Nanobody recognition of an ASCH domain-containing protein

The target was an ASCH domain-containing protein from Clostridia.

Target sequence: MKKQWETPELEEMPVVILSLHQKWWQKMAAGEKVLELRKTKPQCKVPFRVLVYVTGGAGVLGEFICPEVLEIKNFEEAEKKSKVPAHDIHNYAAGRCNKVYGWEVADAKEYPRAVTLEELGIKRAPQSWQYMR

Starting nanobody, numbered sequentially rather than by an antibody scheme: EVQLVESGGGLVQPGGSLRLSCAASGFSISSPGIIGWVRRAPGKGEELVAYIIVSRGSTWYADSVKGRFTISADISKNTAYLQMNSLRVEDTAVYYCARWVGGGGTQPGRTYWGQGTLVTVSS

Structure prediction before any mutation:
């Protein structure tokens, strides 16, 4: 049992890396896009960090904290949060399983310089996302 | 040194109210990061209850508490608050204040915890 006046308990958050197009990353970093849509979700504890690999060889430009992942049932609300038109969300959801998960985007921040996949010990970018070691 | 000190817990009857406080030191609550509340009931796991991002003025609530709980912050006192109204027996838990701060590329992110404050809802 830790005492109140001791150093607070430090815990590392789980980490995933996610591939994202530059236009969506720009909206996250600006605080405009607060929901990211994916067909799957991690099985790790929330909150977790999401490192954002910006596609096209830009590298990992920043990260956000994902405090919760929920199945999307209200596509009009999801449009407002994700900045993805509702009809595109419907088309995305129309695939296998008809499920779309919303990854909440909190505290997005852009790094002063891009971090390479090599620096992170990763040989190649994920097709969608993957756990970090 | 980052510290989070909770207060305001206690015994309350169903339908009652309590306000929890989380006094922060070692950082400004207006700096980047998330401040929130996690509760742990006997025999149950951790549940994220609410968080606030003070720098953006945004809040989030678990469905189990929406409409009953309100998270807020007072920058001048470097303190976050959880106003809990219409309390139910199932809200009985130890409530922990937490701060989540992202990393910097290869640097790990951090979770900081307070000591917890007990809320008991019982008739």
């Amino acid at each position: 049992m830790k005492k109140q006046w001791e150093t607070p308990e430090l815990e590392e958050m789980p980490v995933v890396i996610l591939s994202l197009h530059q236009k969506w990353w720009q909206k996250m970093a600006a605080g405009e896009k607060v929901l990211e849509l994916r067909k799957t979700k991690p099985q790790c504890k929330v909150p977790f960090r999401v490192l954002v690999y910006v596609t096209g060889g830009a590298g990992v430009l920043g990260e956000f904290i994902c405090p919760e992942v929920l199945e999307i049932k209200n596509f009009e609300e999801a449009e407002k949060k994700s900045k993805v038109p509702a009809h595109d969300i419907h088309n995305y959801a129309a695939g296998r399983c008809n499920k779309v998960y919303g990854w909440e985007v909190a505290d997005a921040k852009e790094y002063p310089r891009a971090v390479t996949l090599e620096e992170l010990g990763i040989k190649r970018a994920p097709q969608s996302w993957q756990y970090m070691r | 040194e980052v510290q989070l000190v909770e207060s305001g817990g206690g015994l309350v009857q169903p339908g009652g109210s309590l306000r929890l406080s989380c006094a922060a030191s070692g950082f400004s609550i207006s700096s980047p990061g998330i401040i929130g509340w996690v509760r742990r009931a006997p025999g149950k796991g951790e549940e994220l209850v609410a968080y606030i991002i003070v720098s953006r003025g945004s809040t989030w609530y678990a469905d189990s508490v929406k409409g009953r709980f309100t998270i807020s912050a007072d920058i001048s006192k470097n303190t976050a608050y959880l106003q809990m109204n219409s309390l139910r027996v199932e809200d009985t838990a130890v409530y922990y204040c937490a701060r989540w701060v992202g990393g910097g590329g290869t640097q790990p992110g951090r979770t900081y915890w307070g000591q917890g404050t007990l809320v008991t809802v019982s008739s």

All structures and binding outcomes described here are computed predictions, with no experimental measurements behind them.

The first variant changed glycine 109 to tryptophan in the nanobody's third binding loop, CDR3, and was predicted to be severely damaging. Gly109 had lain in faint contact with target Glu12, Met13 and Arg49, whereas the variant could not be placed reliably on the target. There was probably too little room for an indole ring.

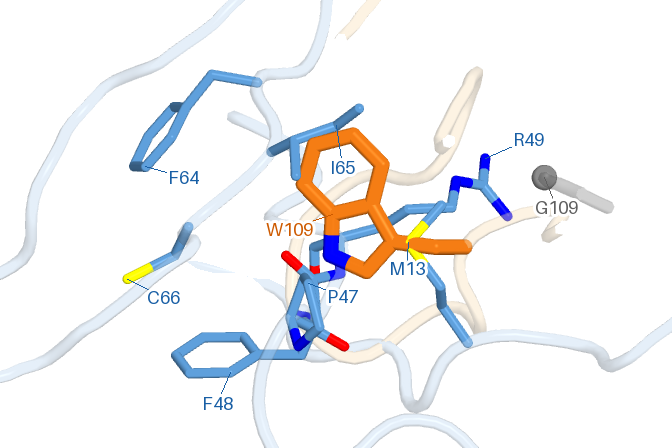
Glycine 109 to tryptophan, laid onto the earlier pose, with the old side chain gray, the new one orange and target residues, including Met13, Arg49 and Ile65, blue. Dashes in these pictures mark polar contacts in a single prediction; a bond that most other predictions lack is treated as absent in the text.

Mutation of proline 32 to asparagine, in CDR1, was superior by the score and gave a new baseline. Both residues only grazed target Asp107. Elsewhere, the backbone of binder Gly105 gained a hydrogen bond to target Arg49, while binder Thr106 stopped packing against target Glu119. The local contact did not explain the gain, though removing proline may have let the loops settle differently.

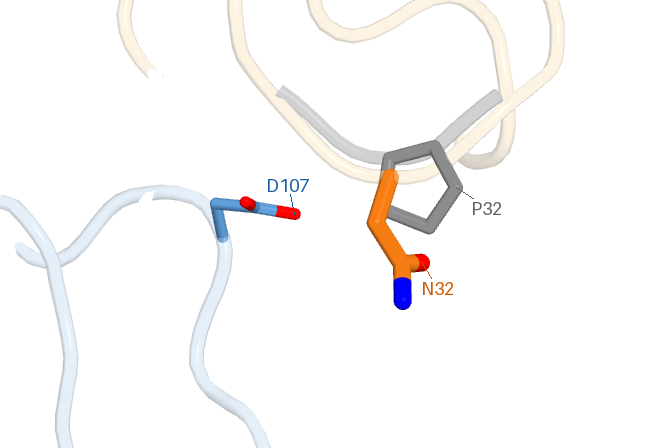
Proline 32 to asparagine, beside target Asp107.

Changing proline 108 to tryptophan in CDR3 produced a far inferior variant by the score. The proline had rested against target Glu12, and with tryptophan no dependable complex emerged. Added bulk, lost backbone rigidity or both could have been responsible.

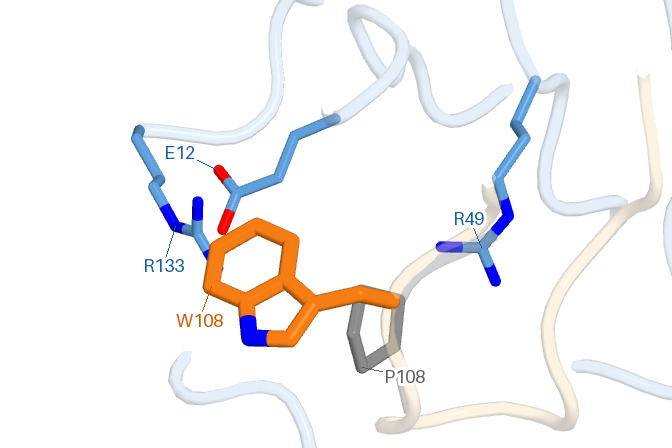
Proline 108 to tryptophan, with target Glu12, Arg49 and Arg133.

Glycine 109 to proline was predicted to be highly damaging. The glycine's light contacts with target Glu12, Met13 and Arg49 gave way to an uncertain binding arrangement. Proline is much smaller than tryptophan but restricts the backbone, so this position may have needed glycine's flexibility as well as its size.

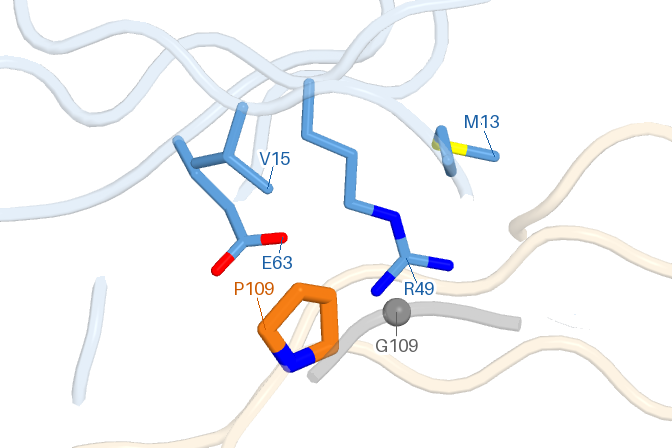
Glycine 109 to proline, with target Met13, Val15, Arg49 and Glu63.

In CDR2, arginine 56 to leucine was far inferior to the baseline by the score. The arginine had hydrogen-bonded to the backbone of target Ala29 and Ala108. A leucine side chain cannot donate such bonds, which may be why the variant found no well-defined position on the target.

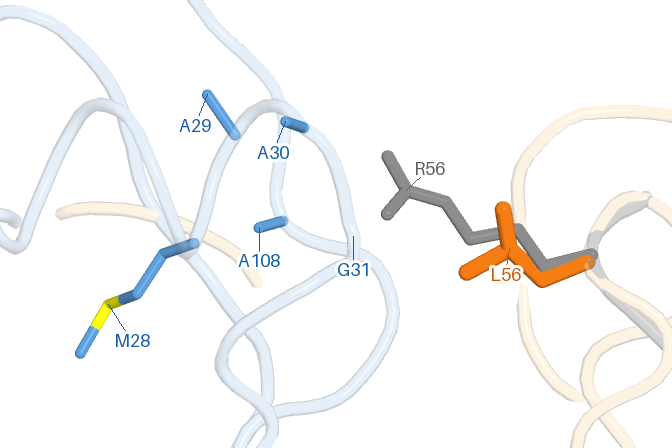
Arginine 56 to leucine, laid onto the earlier pose, near target Ala29, Ala30 and Ala108.

The prediction for glycine 105 to tryptophan, in CDR3, was one of severe damage. Gly105 had used its backbone to hydrogen-bond with target Arg49 and Tyr111, and the variant yielded no trustworthy pose. A large ring plausibly obstructed the close approach those bonds required.

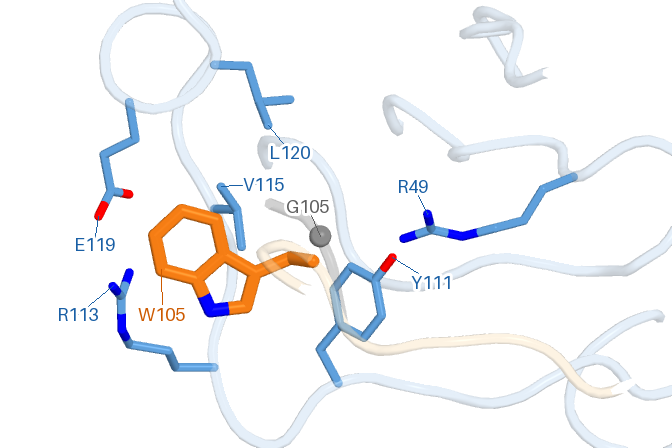
Glycine 105 to tryptophan, with target Arg49, Tyr111, Arg113 and Val115.

Proline 108 to serine was greatly inferior by the score. Serine kept the packing against target Glu12 and even added a hydrogen bond to it, but binder Arg56 lost its bond to the backbone of target Ala108. Since both a small and a large replacement fared badly, proline's contribution was probably to shape the loop.

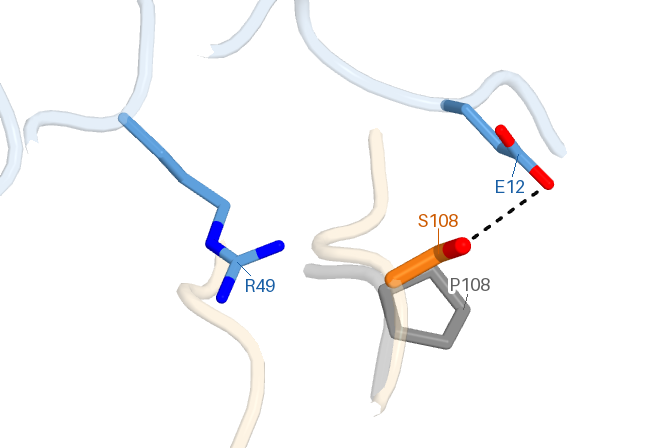
Proline 108 to serine, with target Glu12 and Arg49.

A variant carrying threonine 106 to asparagine, in CDR3, was predicted to be strongly damaging. Threonine had only brushed target Glu119 and Leu120, and asparagine made no lasting contact. The nanobody shifted, however, separating binder Gly33, Ile53 and Arg56 from their respective target partners Asp107, Ala106 and Ala108. A residue with little contact of its own thus seemed to influence how other loops sat.

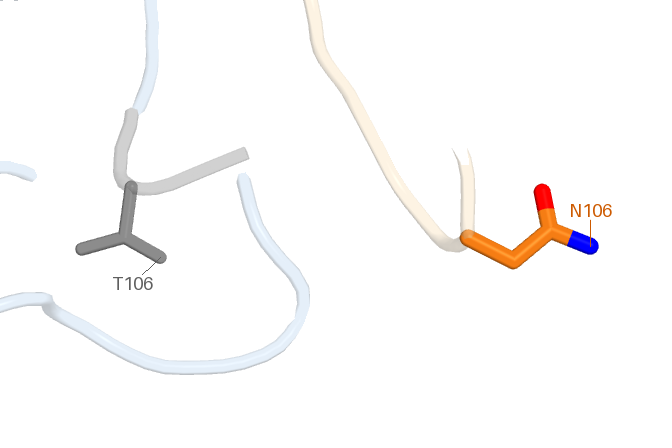
Threonine 106 to asparagine, with the old binder laid onto the new pose and no target residue near enough to draw.

Glycine 102 to serine, also in CDR3, was predicted to be highly advantageous and joined Asn32 in the baseline. Glycine had offered a backbone hydrogen bond to target Lys109. Serine kept it, packed against target Glu63, Asp107 and Lys109, and added hydrogen bonds with Asp107 involving the backbones of both residues. Its small, polar side chain apparently suited this charged patch.

The pose moved as well. Binder Ile34 reached target Pro67, and binder Glu46 gained packing against target Leu10 and a bond to the backbone of target Glu11. Binder Gly33, Ile53 and Arg56 lost the same contacts as in the preceding variant, suggesting that those were dispensable when others replaced them.

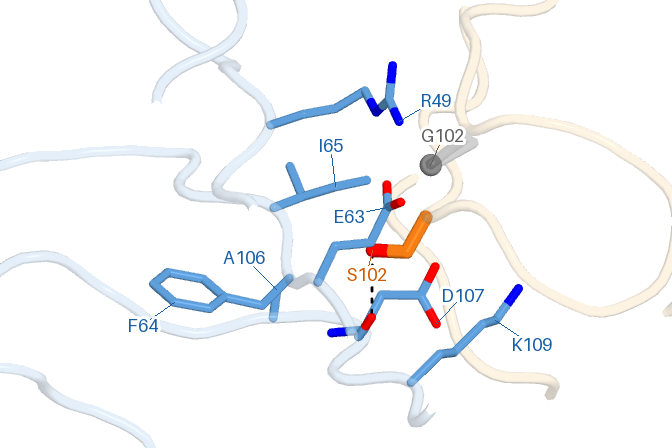
Glycine 102 to serine, with target Glu63, Ile65, Asp107 and Lys109.

With tryptophan 100 to tyrosine in CDR3, the design became far inferior by the score. The indole had lain against target Met13 and Pro47, while the tyrosine variant had no convincing placement. This nonpolar patch appeared to need more than the smaller, more polar phenol ring could supply.

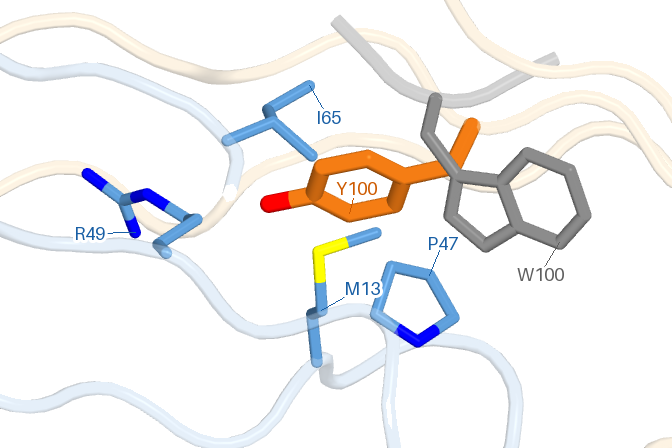
Tryptophan 100 to tyrosine, with target Met13, Pro47, Arg49 and Ile65.

Glycine 33 to lysine in CDR1 and threonine 111 to histidine in CDR3 were together predicted to be severely damaging. Lysine turned a marginal contact with target Asp107 into packing and a salt bridge. Histidine lay against target Leu10, but the backbone bond from binder Thr111 to target Glu12 disappeared. In the shifted pose, binder Gly103 and Gly105 gained backbone bonds, while binder Glu46 lost its salt bridge to target Lys45 and binder Tyr96 and Ser102 lost packing. The losses may have outweighed the gains, but neither mutation could be blamed alone.

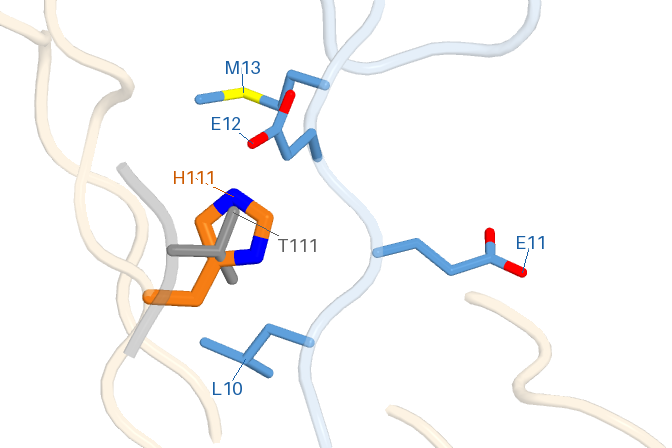
Threonine 111 to histidine, with target Leu10, Glu11, Glu12 and Met13.

Pairing glycine 103 to asparagine with threonine 111 to asparagine, both in CDR3, gave a greatly inferior result by the score. Their respective backbone bonds to target Glu63 and Glu12 were replaced by glancing contacts. The nanobody moved, restoring earlier contacts of its Gly33 and Ile53 but breaking those of its Glu46 with target Leu10 and Glu11. The effects of the two mutations could not be separated.

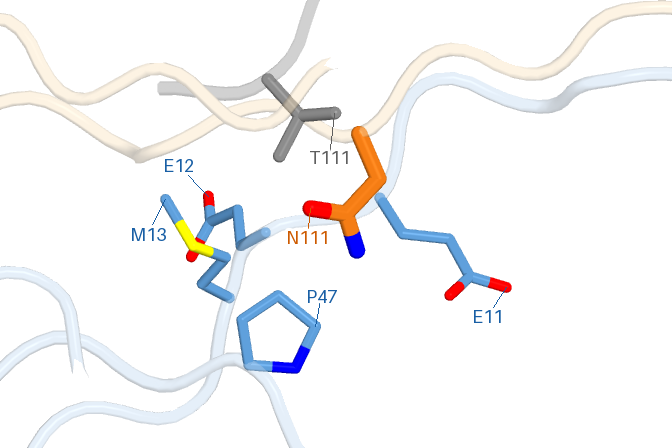
Threonine 111 to asparagine, with target Glu11, Glu12, Met13 and Pro47.

Serine 58 to arginine in CDR2, combined with glycine 104 to serine in CDR3, was superior by the score, and both mutations entered the baseline. Ser58 had made no persistent contact, whereas arginine formed salt bridges with target Glu68 and Glu104 and packed against the latter. Binder Arg56 also gained a salt bridge to target Glu104. Binder residue 104 stayed peripheral, skimming target Tyr111 and now Pro112. Charge complementarity was the likelier explanation, although no variant tested either mutation alone.

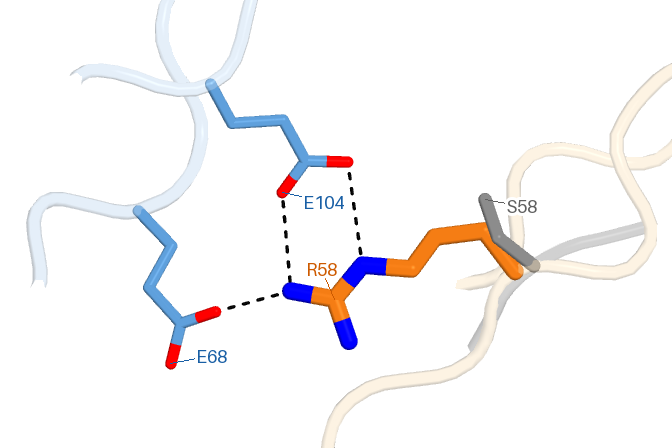
Serine 58 to arginine, with target Glu68 and Glu104.

Arginine 110 to valine, in CDR3, was predicted to be damaging. Arginine had been in slight contact with target Met13, and valine was similarly loose against target Glu12 and Met13. These contacts did not account for the decline.

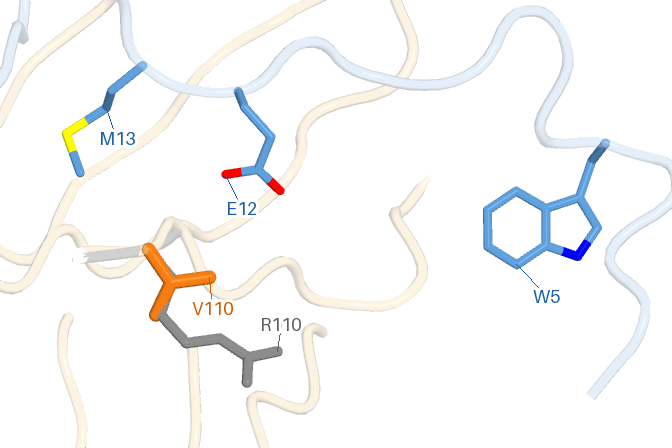
Arginine 110 to valine, with target Trp5, Glu12 and Met13.

By the score, glycine 103 to isoleucine was far inferior to the baseline. The backbone bond to target Glu63 vanished, and isoleucine found no stable partner. As the pose shifted, binder Ser102 and Gln107 made new hydrogen bonds, but Ser102 lost its bond to the backbone of target Asp107, and binder Ile34 and Arg56 lost contacts with target Pro67 and Glu104, respectively. The loop probably had little tolerance for a side chain here, consistent with the earlier variant containing Asn103.

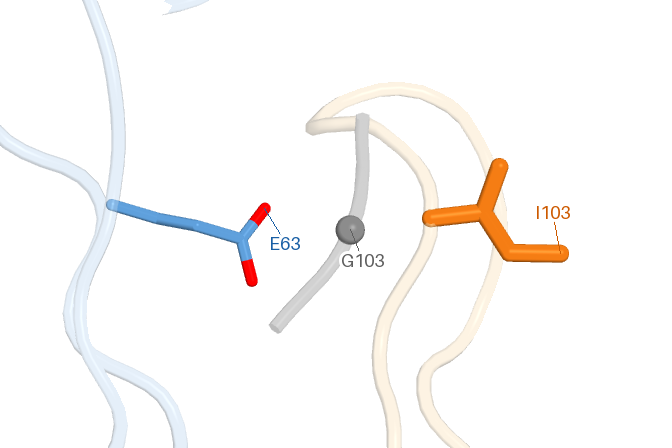
Glycine 103 to isoleucine, beside target Glu63.

Reverting serine 102 to glycine was predicted to be strongly damaging. Serine's network with target Glu63, Asp107 and Lys109 dwindled to faint contacts with target Glu63, Ile65 and Asp107. The nanobody shifted and, despite new contacts from its Arg58 and Trp113, lost those of its Ile34 with target Pro67 and its Glu46 with target Leu10 and Lys45. The reversal supported the view that Ser102 helped to position the whole interface.

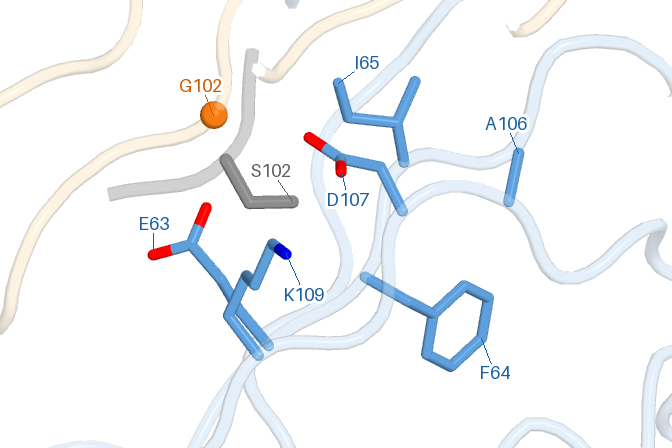
Serine 102 to glycine, with target Glu63, Ile65, Asp107 and Lys109.

The mutation of glycine 105 to leucine was inferior by the score. In this baseline, glycine only grazed target Tyr111. Leucine packed against target Tyr111, Pro112, Arg113 and Val115, and binder Arg40 gained contact with target Pro8. The added packing did not explain the result, but a cost to loop conformation would fit both this variant and the tryptophan tried here.

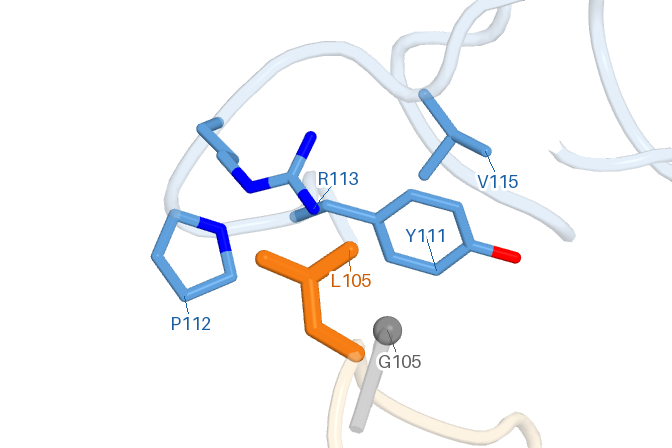
Glycine 105 to leucine, with target Tyr111, Pro112, Arg113 and Val115.

Glycine 109 to tyrosine was predicted to be severely damaging. Glycine had sat lightly against target Met13, Arg49 and Glu63, and the variant could not be positioned with any certainty. As with tryptophan and proline, the likely difficulty was a lack of space or backbone freedom.

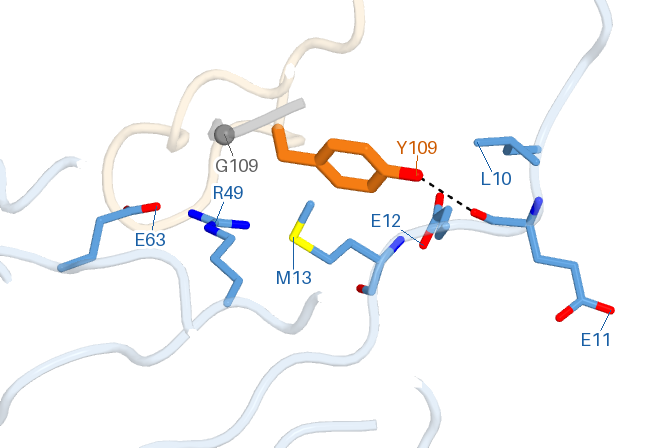
Glycine 109 to tyrosine, with target Glu12, Met13, Arg49 and Glu63.

The best design overall carried proline 32 to asparagine, serine 58 to arginine, glycine 102 to serine and glycine 104 to serine. It was far superior to the starting nanobody by the score, and its interface was predicted with confidence.

Final sequence: EVQLVESGGGLVQPGGSLRLSCAASGFSISSNGIIGWVRRAPGKGEELVAYIIVSRGRTWYADSVKGRFTISADISKNTAYLQMNSLRVEDTAVYYCARWVSGSGTQPGRTYWGQGTLVTVSS

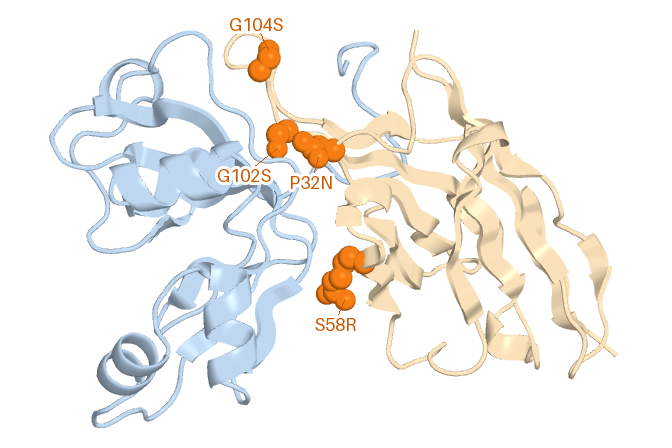
The whole final complex, with the target pale blue, the binder pale orange and the side chains that differ from the start as orange spheres.

Against this target, the predictions favored a CDR3 with tryptophan at position 100, covering target Met13 and Pro47, and a small hydrogen-bonding serine at 102, among target Glu63, Asp107 and Lys109. In CDR2 they favored arginines at 56 and 58, facing the acidic patch of target Glu68 and Glu104, although the evidence for Arg58 came from a paired mutation. Binder Tyr51 and Trp60 hydrogen-bonded to the same patch. In CDR1, asparagine was preferred to proline at 32 and ended up against target Asp107.

Positions that were never varied completed the modelled interface. Binder Ile34 supplied nonpolar packing against target Ile65, Pro67 and Ala106. In the nanobody framework, Arg40, Glu46, Tyr96 and Trp113 gathered around target Leu10, with Glu46 also pairing with target Lys45.

The predictions disfavored replacing binder Gly103, Gly105, Pro108 or Gly109, which probably maintained the shape of CDR3, and even the lightly engaged Thr106 and Arg110 did not tolerate the substitutions tried. Both paired variants that altered binder Thr111 also fared badly. Overall, they favored keeping these glycines and the proline, avoiding extra bulk in that loop, and adding polar or positively charged side chains where the target offered partners within reach.